The starting design was a helical minibinder of 87 residues, set against the zinc-binding pocket domain of an HVO-2753-like small zinc finger protein from the TACK group.

Target sequence: MSKERLVFKLLPVDREVFCTSCGRKVTYERGIVAFKCPNCGEAIIVRCSICRKQANEYVCPNCGFTGP

Starting binder sequence: SALEELLKLVRKIAEIAGYENKDKLVERFAKKLSGLSERAIEIIARIMRRMMREFEEEIEDVEDPEEKEASGEYMLHMLVVLINKLQ

The two are predicted to dock like this:
């Protein structure tokens, strides 16, 4: 696989996942994306479908980078 | 101009990614890009033009609408990475 995908990677079923932008629990939702912070590469950013489609910003909890 | 080309690409990618508020996204990228040198903007535009061509060919074979939207999000993510690297 030469291209890194932004789709949610497989996580343990007992792990809770929250949107970085709005804080809503999205553990089993479709249409989310998850990726490493573009600046620090340490934190995982999760964007729920609502925040994604509305172009809401995220703030990296580790380094404070704001995106998209 | 290279800036205008990039903003057209952002809007096109936003459409593929399923954004409902494309204007908000385009305006945000316009602000980020205006803070870069003209040379940096030209470099990013060249890279994104090539990536966009490959992207459009790749998504023609994608059947799952959610996978197509995620691929568009990947393109936006890569643009953010490029802008951050060239600041």
């Amino acid at each position: 696989m030469s291209k890194e995908r932004l789709v949610f990677k497989l996580l343990p079923v007992d792990r809770e996942v929250f949107c970085t932008s709005c804080g809503r629990k999205v553990t089993y939702e479709r249409g989310i994306v998850a990726f490493k912070c573009p600046n620090c590469g340490e934190a995982i950013i999760v964007r729920c479908s609502i925040c994604r489609k509305q172009a809401n910003e995220y703030v990296c909890p580790n380094c404070g980078f704001t995106g998209p | 101009s290279a800036l205008e080309e990039l903003l057209k690409l952002v809007r096109k990618i936003a459409e593929i990614a399923g954004y409902e508020n494309k204007d908000k996204l385009v305006e945000r990228f316009a602000k980020k890009l205006s803070g870069l040198s003209e040379r940096a903007i030209e470099i990013i535009a060249r890279i994104m033009r090539r990536m966009m061509r490959e992207f459009e060919e790749e998504i023609e074979d994608v059947e799952d609408p959610e996978e197509k939207e995620a691929s568009g999000e990947y393109m936006l993510h890569m643009l953010v990475v490029l802008i951050n690297k060239l600041q």

The binder's loop after helix 1 lay along the target's short helix, with Glu20 and Asn21 pairing backbone to backbone with target Lys53. From helix 2, Arg28 formed a salt bridge with target Glu57. Helix 4 presented Glu69 and Glu73 to target Arg52, Glu73 also reaching target Arg47, while His77 and Val80 covered a largely nonpolar target patch of Phe35, Pro38, Phe65 and Pro68.

All structures and binding outcomes described here were computed, not measured. Each step edited the parent, meaning the best design up to that point.

## Step 1: position 31

Lys31Arg made predicted binding weaker. Neither side chain at this helix 2 position touched the target consistently, and the positive charge was preserved. Small gains and losses appeared elsewhere, but the contacts offered no clear explanation. The starting design remained the parent.

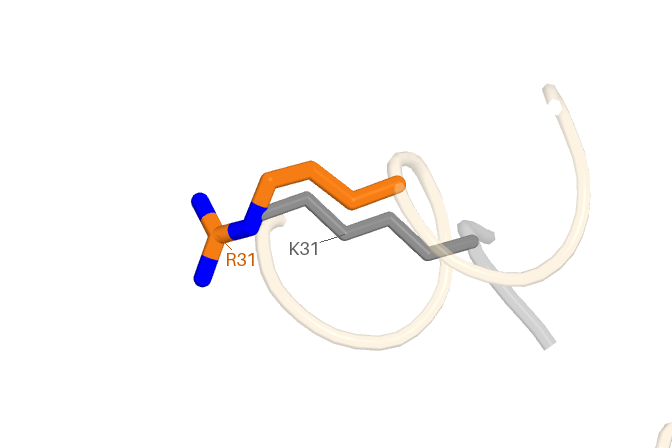
Lys31Arg, with no target residue near enough to draw; close-ups show old side chains in gray, new ones in orange and target residues in blue. These views use one predicted model apiece and draw its polar contacts as dashes; the text follows the consensus of the predictions, so the two can differ.

## Step 2: positions 70, 77 and 84

For Ala70Lys, His77Trp and Asn84His, all in helix 4, the predicted change in binding was negligible. Trp77 kept the packing on target Phe35 and Pro38, reached Phe8 and hydrogen-bonded to the Lys36 backbone. Lys70 only grazed the target, and His84 kept the bond to target Asn39 but left Phe65. Losses elsewhere may have offset the gains, and the parent was kept.

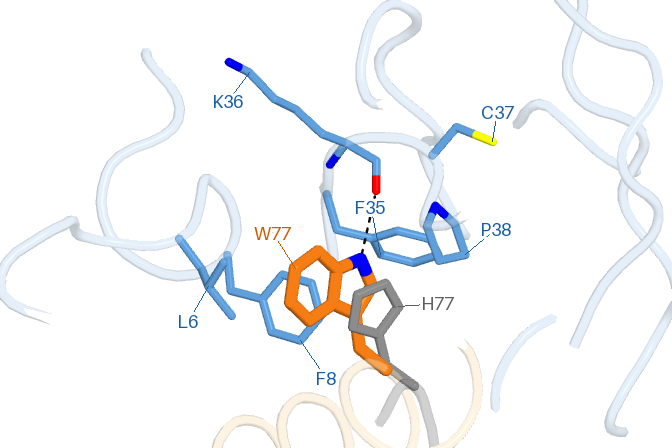
His77Trp beside target Phe8, Phe35, Lys36 and Pro38.

## Step 3: positions 38, 71 and 77

Modeling suggested that, with Glu38Pro, Ser71Met and His77Ser, the binder roughly retained its affinity. Binder position 38, in helix 3, stayed clear of the target. In a shifted pose, Met71 gained packing on target Val7, while Ser77 traded histidine's contacts with target Phe35 and Pro38 for a hydrogen bond to Tyr58. These edits were not carried forward.

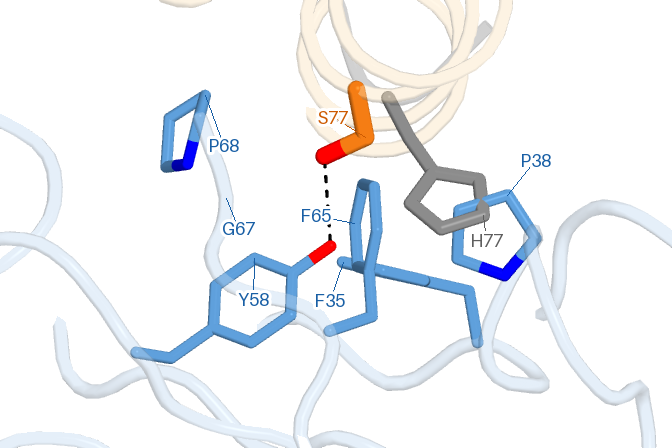
His77Ser near target Phe35, Pro38 and Tyr58, with the old binder laid onto the new pose.

## Step 4: positions 69, 71 and 77

The variant with Glu69Met, Ser71Met and His77Ser looked like a better binder than the parent in the model. Met69 packed on target Arg52 in place of a salt bridge, plausibly because arginine also offers a nonpolar stem. Ser77 bonded to target Tyr58 and nestled against Pro38 and Phe65, whereas Met71 made no lasting contact. As the pose shifted, the binder's Gly18 backbone engaged target Arg52 and its Glu20 formed a salt bridge with target Lys53.

Comparison with step 3 hinted at a role for Met69, but that variant also carried Pro38, so no edit was isolated. All three passed into the new parent.

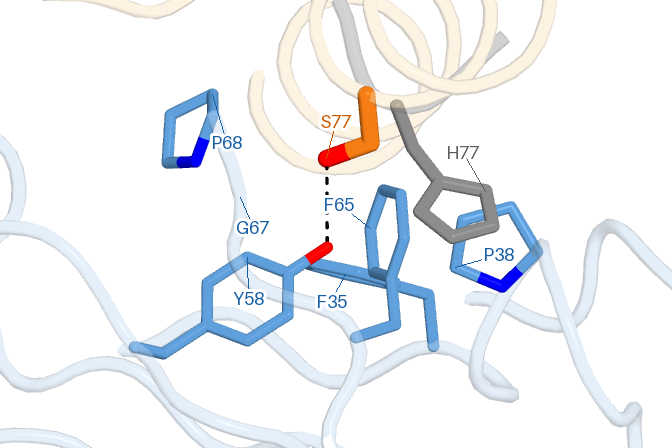
His77Ser near target Pro38, Tyr58 and Phe65, with the old binder laid onto the new pose.

## Step 5: position 77

Ser77Asn left the binder's predicted hold on the target looser. Asparagine kept the bond to target Tyr58 and touched more of the surrounding patch, including Phe35 and Pro68, yet binder Gly18 lost its bond to target Arg52. The larger side chain may have disturbed the seating of helix 4. Serine was retained.

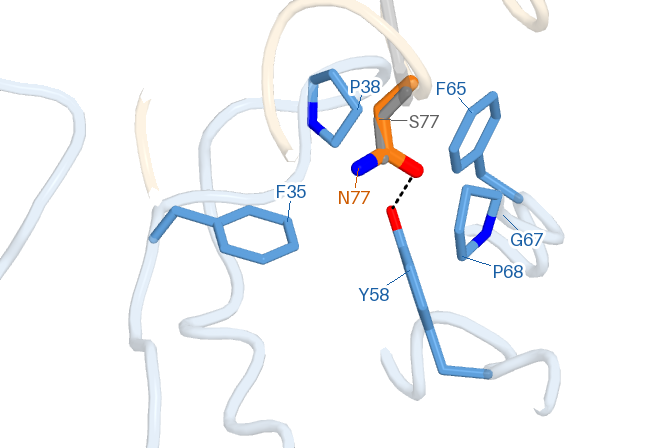
Ser77Asn among target Phe35, Pro38, Tyr58 and Pro68.

## Step 6: positions 58, 71 and 77

Glu58Leu, Met71Gln and Ser77Gln together made predicted binding much weaker. Neither Leu58, in helix 3, nor Gln71 made steady contact. Gln77 still bonded to target Tyr58 but moved from Pro38 and Phe65 to Phe35, and the binder's loop lost links to target Arg52 and Lys53. Keeping the tyrosine bond was apparently not enough, and the variant was dropped.

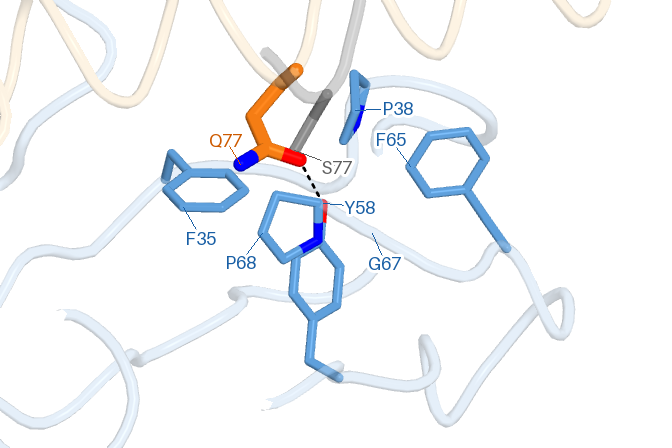
Ser77Gln beside target Phe35, Pro38, Tyr58 and Phe65.

## Step 7: positions 76, 77 and 80

The computed effect of Leu76Glu, Ser77Ile and Val80Ile was a large decrease in binding. Ile77 packed on target Phe35 but could not hydrogen-bond to Tyr58. Ile80 added contact with target Pro38, and Glu76 placed a charge against nonpolar target Pro68. The pose shifted, and binder Ala17 and Gly18 released target Arg52. Crowding or the new charge could have been responsible; the parent stood.

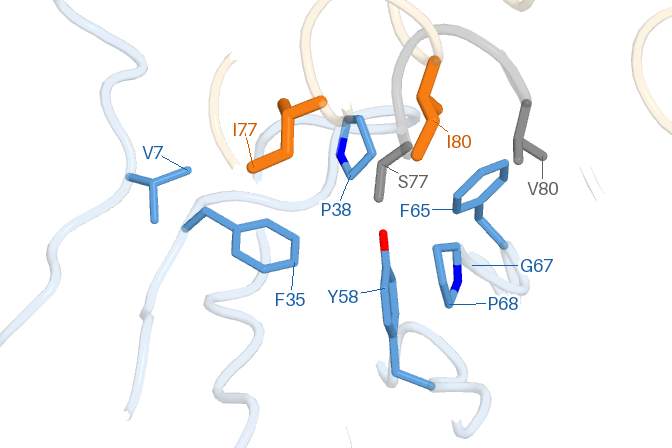
Ser77Ile and Val80Ile facing target Phe35, Pro38, Tyr58, Phe65 and Pro68.

## Step 8: position 19

Modeling suggested that, upon Tyr19Met, the binder gained affinity. In the loop after helix 1, tyrosine had hydrogen-bonded to target Arg47 and packed on Arg52 and Ala55. Methionine kept only the Ala55 contact, where binder Leu25 now joined it. A slimmer, flexible nonpolar side chain perhaps fitted this spot more easily, though the contacts alone did not explain the gain. This variant became the parent.

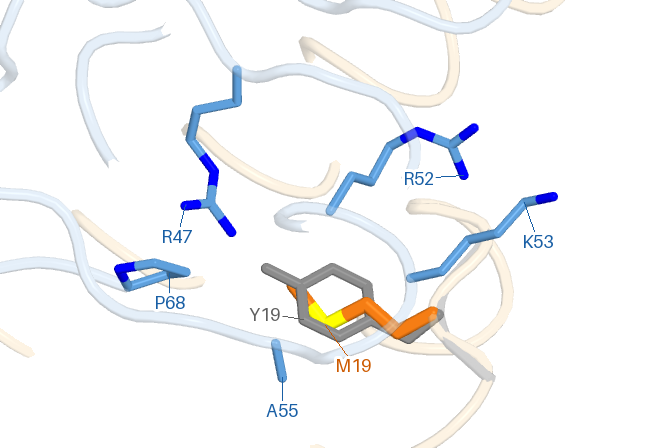
Tyr19Met near target Arg47, Arg52 and Ala55.

## Step 9: positions 17, 71 and 84

The variant with Ala17Glu, Met71Ile and Asn84Tyr looked like a far worse binder in the model. Glu17, in helix 1, kept the backbone bond to target Arg52, Ile71 packed on target Val7 as methionine had in this parent, and Tyr84 leaned more fully on target Phe65. However, the binder's loop lost contacts at Gly18, Met19 and Glu20. No single edit could be blamed, and none was kept.

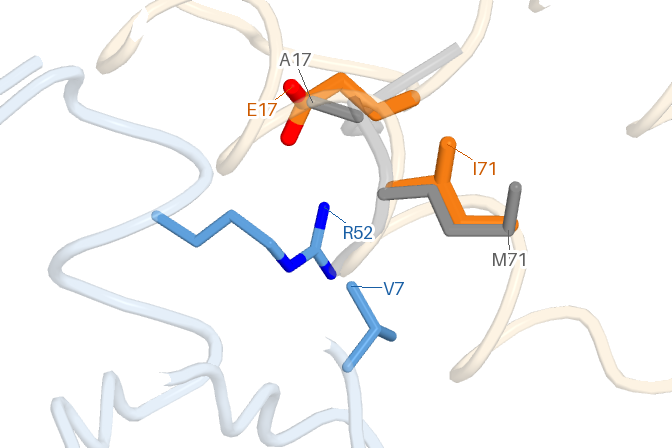
Ala17Glu and Met71Ile with target Arg52 and Val7.

## Step 10: position 67

Glu67Gln left the predicted hold essentially as it was. Both side chains merely brushed target Val7 from helix 4, so the charge here seemed to matter little. Binder Met71 lost its packing on that valine without evident cost. The parent was unchanged.

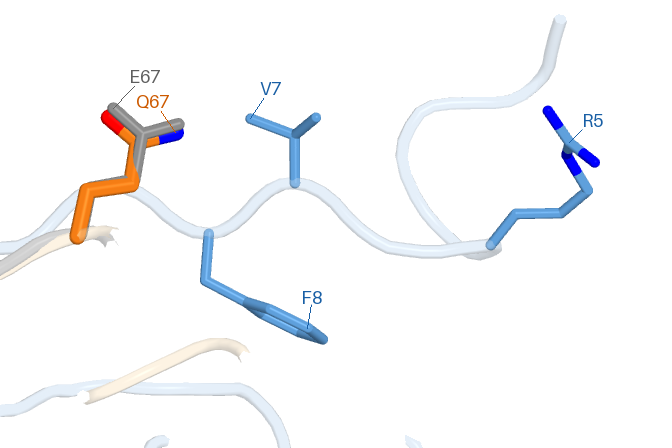
Glu67Gln near target Arg5, Val7 and Phe8.

## Step 11: positions 21, 67 and 74

Asn21Arg, Glu67Tyr and Tyr74Ser made predicted binding much weaker. Arg21 preserved the loop's backbone pairing with target Lys53, and Tyr67 found no regular partner. Ser74, in helix 4, bonded to the backbone of target Phe8 but gave up the ring's packing on Leu6, Phe35 and Pro38. That lost nonpolar cover was a plausible cause, though not an isolated one. The variant was discarded.

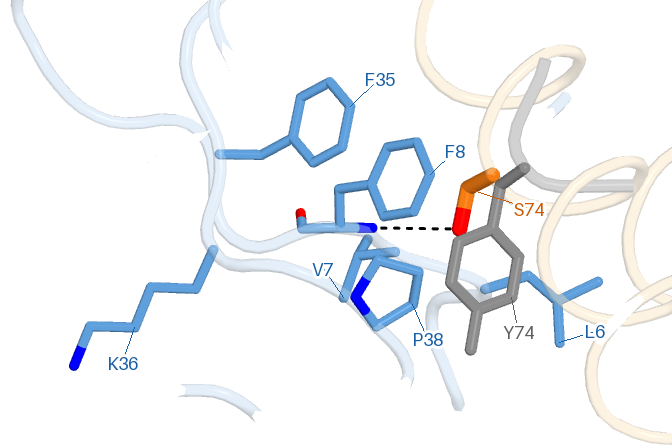
Tyr74Ser among target Leu6, Val7, Phe8, Phe35 and Pro38.

## Step 12: positions 17, 20 and 73

For Ala17Thr, Glu20His and Glu73Asn, the predicted change was a steep fall in binding. The backbone bonds from positions 17 and 20 survived, but His20 lost the salt bridge to target Lys53. Asn73 reduced the salt bridge with target Arg47 to a hydrogen bond and left Val33. Removing acids that faced these basic residues probably contributed, and the parent was retained.

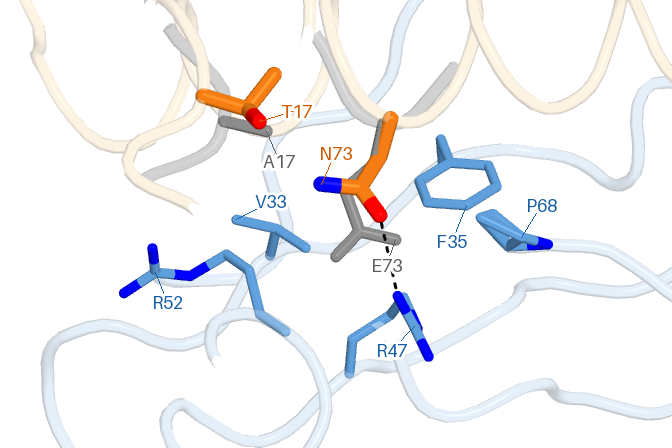
Glu73Asn and Ala17Thr near target Val33, Phe35, Arg47 and Arg52.

## Step 13: position 74

Modeling suggested that, upon Tyr74Asp, the binder lost much of its affinity. Aspartate abandoned target Leu6, Phe35 and Pro38 and only skimmed Lys3. The pose moved, breaking backbone bonds to target Arg52 and Lys53. This lone edit supported the inference from step 11 that the patch needed a large, mostly nonpolar partner. Tyrosine stayed.

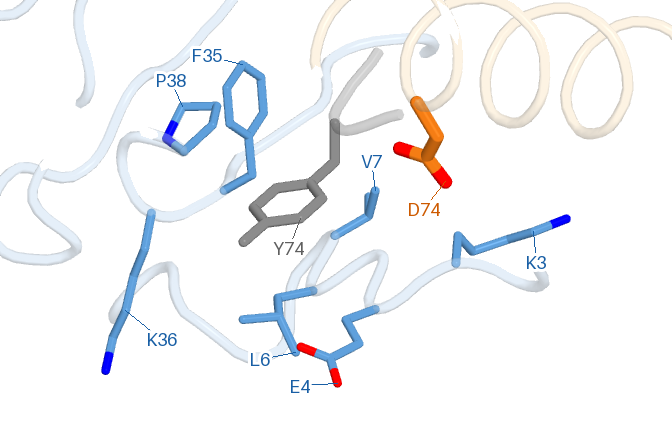
Tyr74Asp near target Lys3, Leu6, Phe35 and Pro38.

## Step 14: position 84

The Asn84Glu variant looked, by prediction, like a far worse binder than the parent. Near the end of helix 4, asparagine had scarcely met target Phe65, whereas glutamate packed against it. The pose shifted, and binder Ala17 and Gly18 lost target Arg52. A carboxylate beside an aromatic ring may have been unfavorable, so that the added contact brought no benefit. Asparagine was kept.

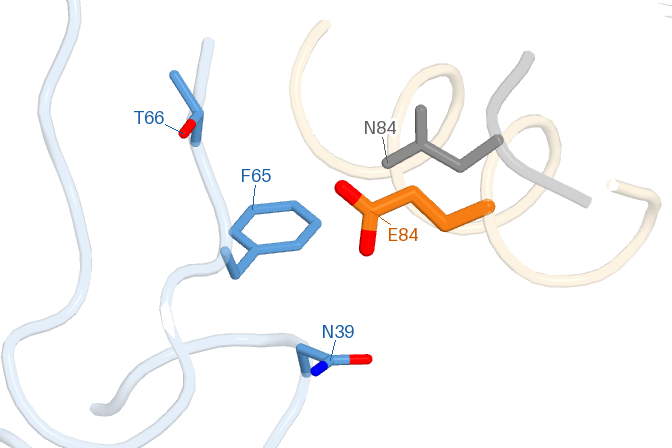
Asn84Glu beside target Asn39, Phe65 and Thr66.

## Step 15: positions 19, 20 and 77

Met19Gln, Glu20Tyr and Ser77Ile left the predicted hold far looser. Gln19 added hydrogen bonds to the backbone of target Arg52 and Ala55, but Tyr20 forfeited the salt bridge to target Lys53, and Ile77 the bond to target Tyr58. The binder shifted and lost backbone bonds from Ala17, Gly18 and Asn21. The new bonds apparently did not compensate, and the parent stood.

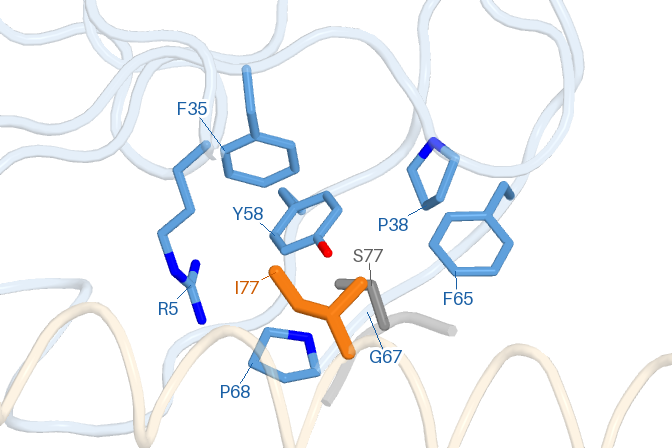
Ser77Ile facing target Phe35, Pro38, Tyr58 and Phe65.

## Step 16: positions 28, 70 and 73

Arg28Ile, Ala70Val and Glu73Met made predicted binding much weaker, and the model could not place the binder reliably. In the parent, Arg28 had paired with target Glu57 and bonded to the backbone of Ala55 and Pro68, Glu73 had paired with target Arg47, and Ala70 had sat against target Val7 and Val33. Nonpolar replacements could not form those salt bridges, but without a dependable structure this explanation remained tentative. The edits were dropped.

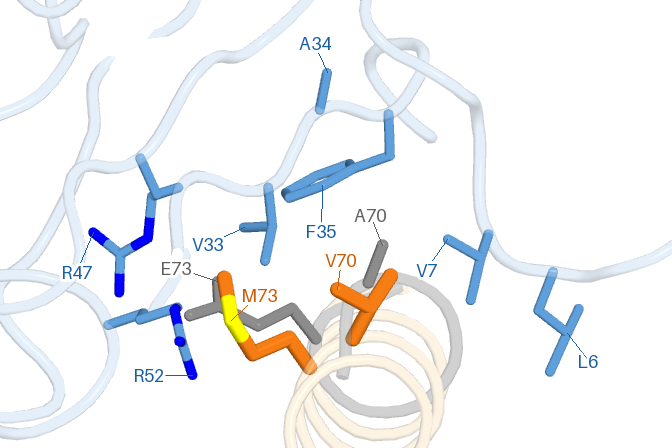
Glu73Met and Ala70Val near target Val7, Val33, Phe35 and Arg47.

## Step 17: positions 28, 69 and 81

The computed effect of Arg28Glu, Met69Val and Val81Tyr was a large decrease in binding, again with no trustworthy pose. Glu28 might have repelled target Glu57, Val69 might have fallen short of target Arg52, and Tyr81 might have crowded the space valine filled against target Pro38, Asn39 and Phe65. These remained conjectures, and the parent was kept.

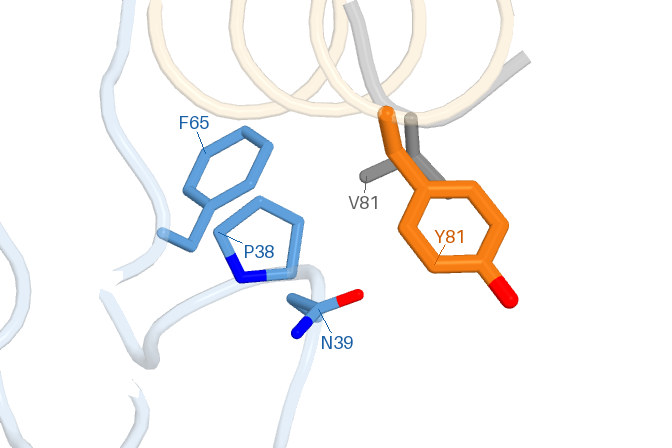
Val81Tyr beside target Pro38, Asn39 and Phe65, with the variant laid onto the earlier design's pose.

## Step 18: positions 28, 73 and 77

Modeling suggested that, with Arg28Tyr, Glu73Met and Ser77Phe, the binder lost affinity. In a shifted pose, Tyr28 left target Glu57 to bond with the Thr66 backbone and pack on Gly67 and Pro68. Met73 exchanged the salt bridge with target Arg47 for packing on Phe8 and Arg52, and Phe77 covered target Phe35 and Pro38 without bonding to Tyr58. New packing seemed to repay the lost polar contacts only in part, and the variant was not adopted.

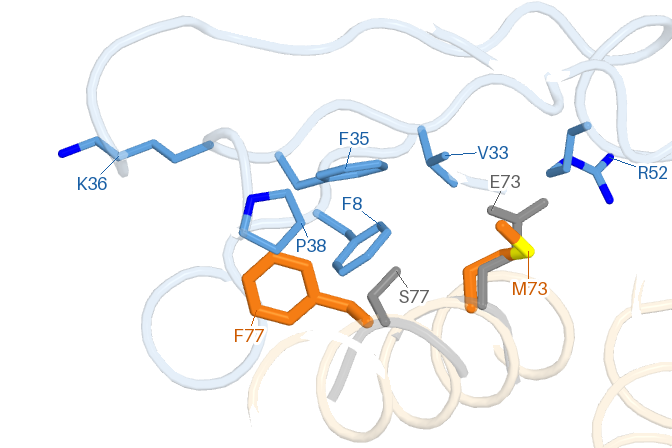
Ser77Phe and Glu73Met near target Phe8, Val33, Phe35, Pro38 and Arg52, with the old binder laid onto the new pose.

## The resulting design and the target's preferences

The best design came from step 8 and carried Tyr19Met, Glu69Met, Ser71Met and His77Ser. It was predicted to bind far better than the starting design, with a confidently modeled interface.

Final binder sequence: SALEELLKLVRKIAEIAGMENKDKLVERFAKKLSGLSERAIEIIARIMRRMMREFEEEIEDVEDPEEKMAMGEYMLSMLVVLINKLQ

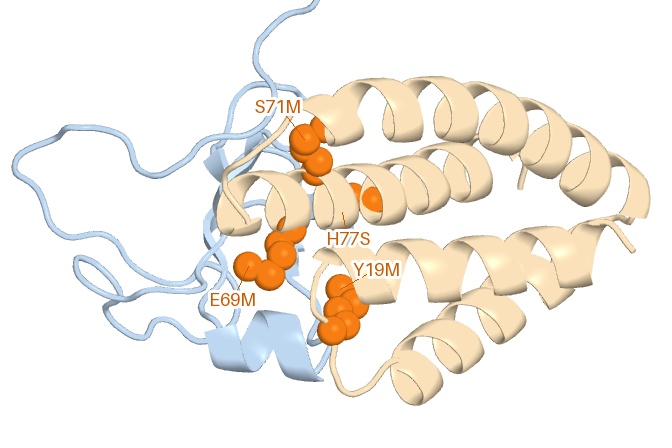
The final complex, with the target in pale blue, the binder in pale orange and side chains that differ from the start as orange spheres.

The predictions favored a binder whose residues 17 to 21 lay closely along target Arg52, Lys53 and Gln54, held largely by backbone bonds, with methionine preferred to tyrosine at position 19. They also favored complementary charges: binder Glu20, Arg28 and Glu73 opposite target Lys53, Glu57 and Arg47, respectively, although these were only ever changed alongside other edits.

On helix 4, the favored arrangement placed a large aromatic residue at position 74 over target Leu6, Phe35 and Pro38, a small hydroxyl at 77 toward target Tyr58, and compact valines at 80 and 81 against target Phe65. Methionines at 69 and 71 rested on target Arg52 and Val7, their separate contributions unresolved. The predictions argued against acids at 74 or 84, against enlarging Ser77 in this pose, and against adding local contacts at the expense of the loop's grip on the target helix.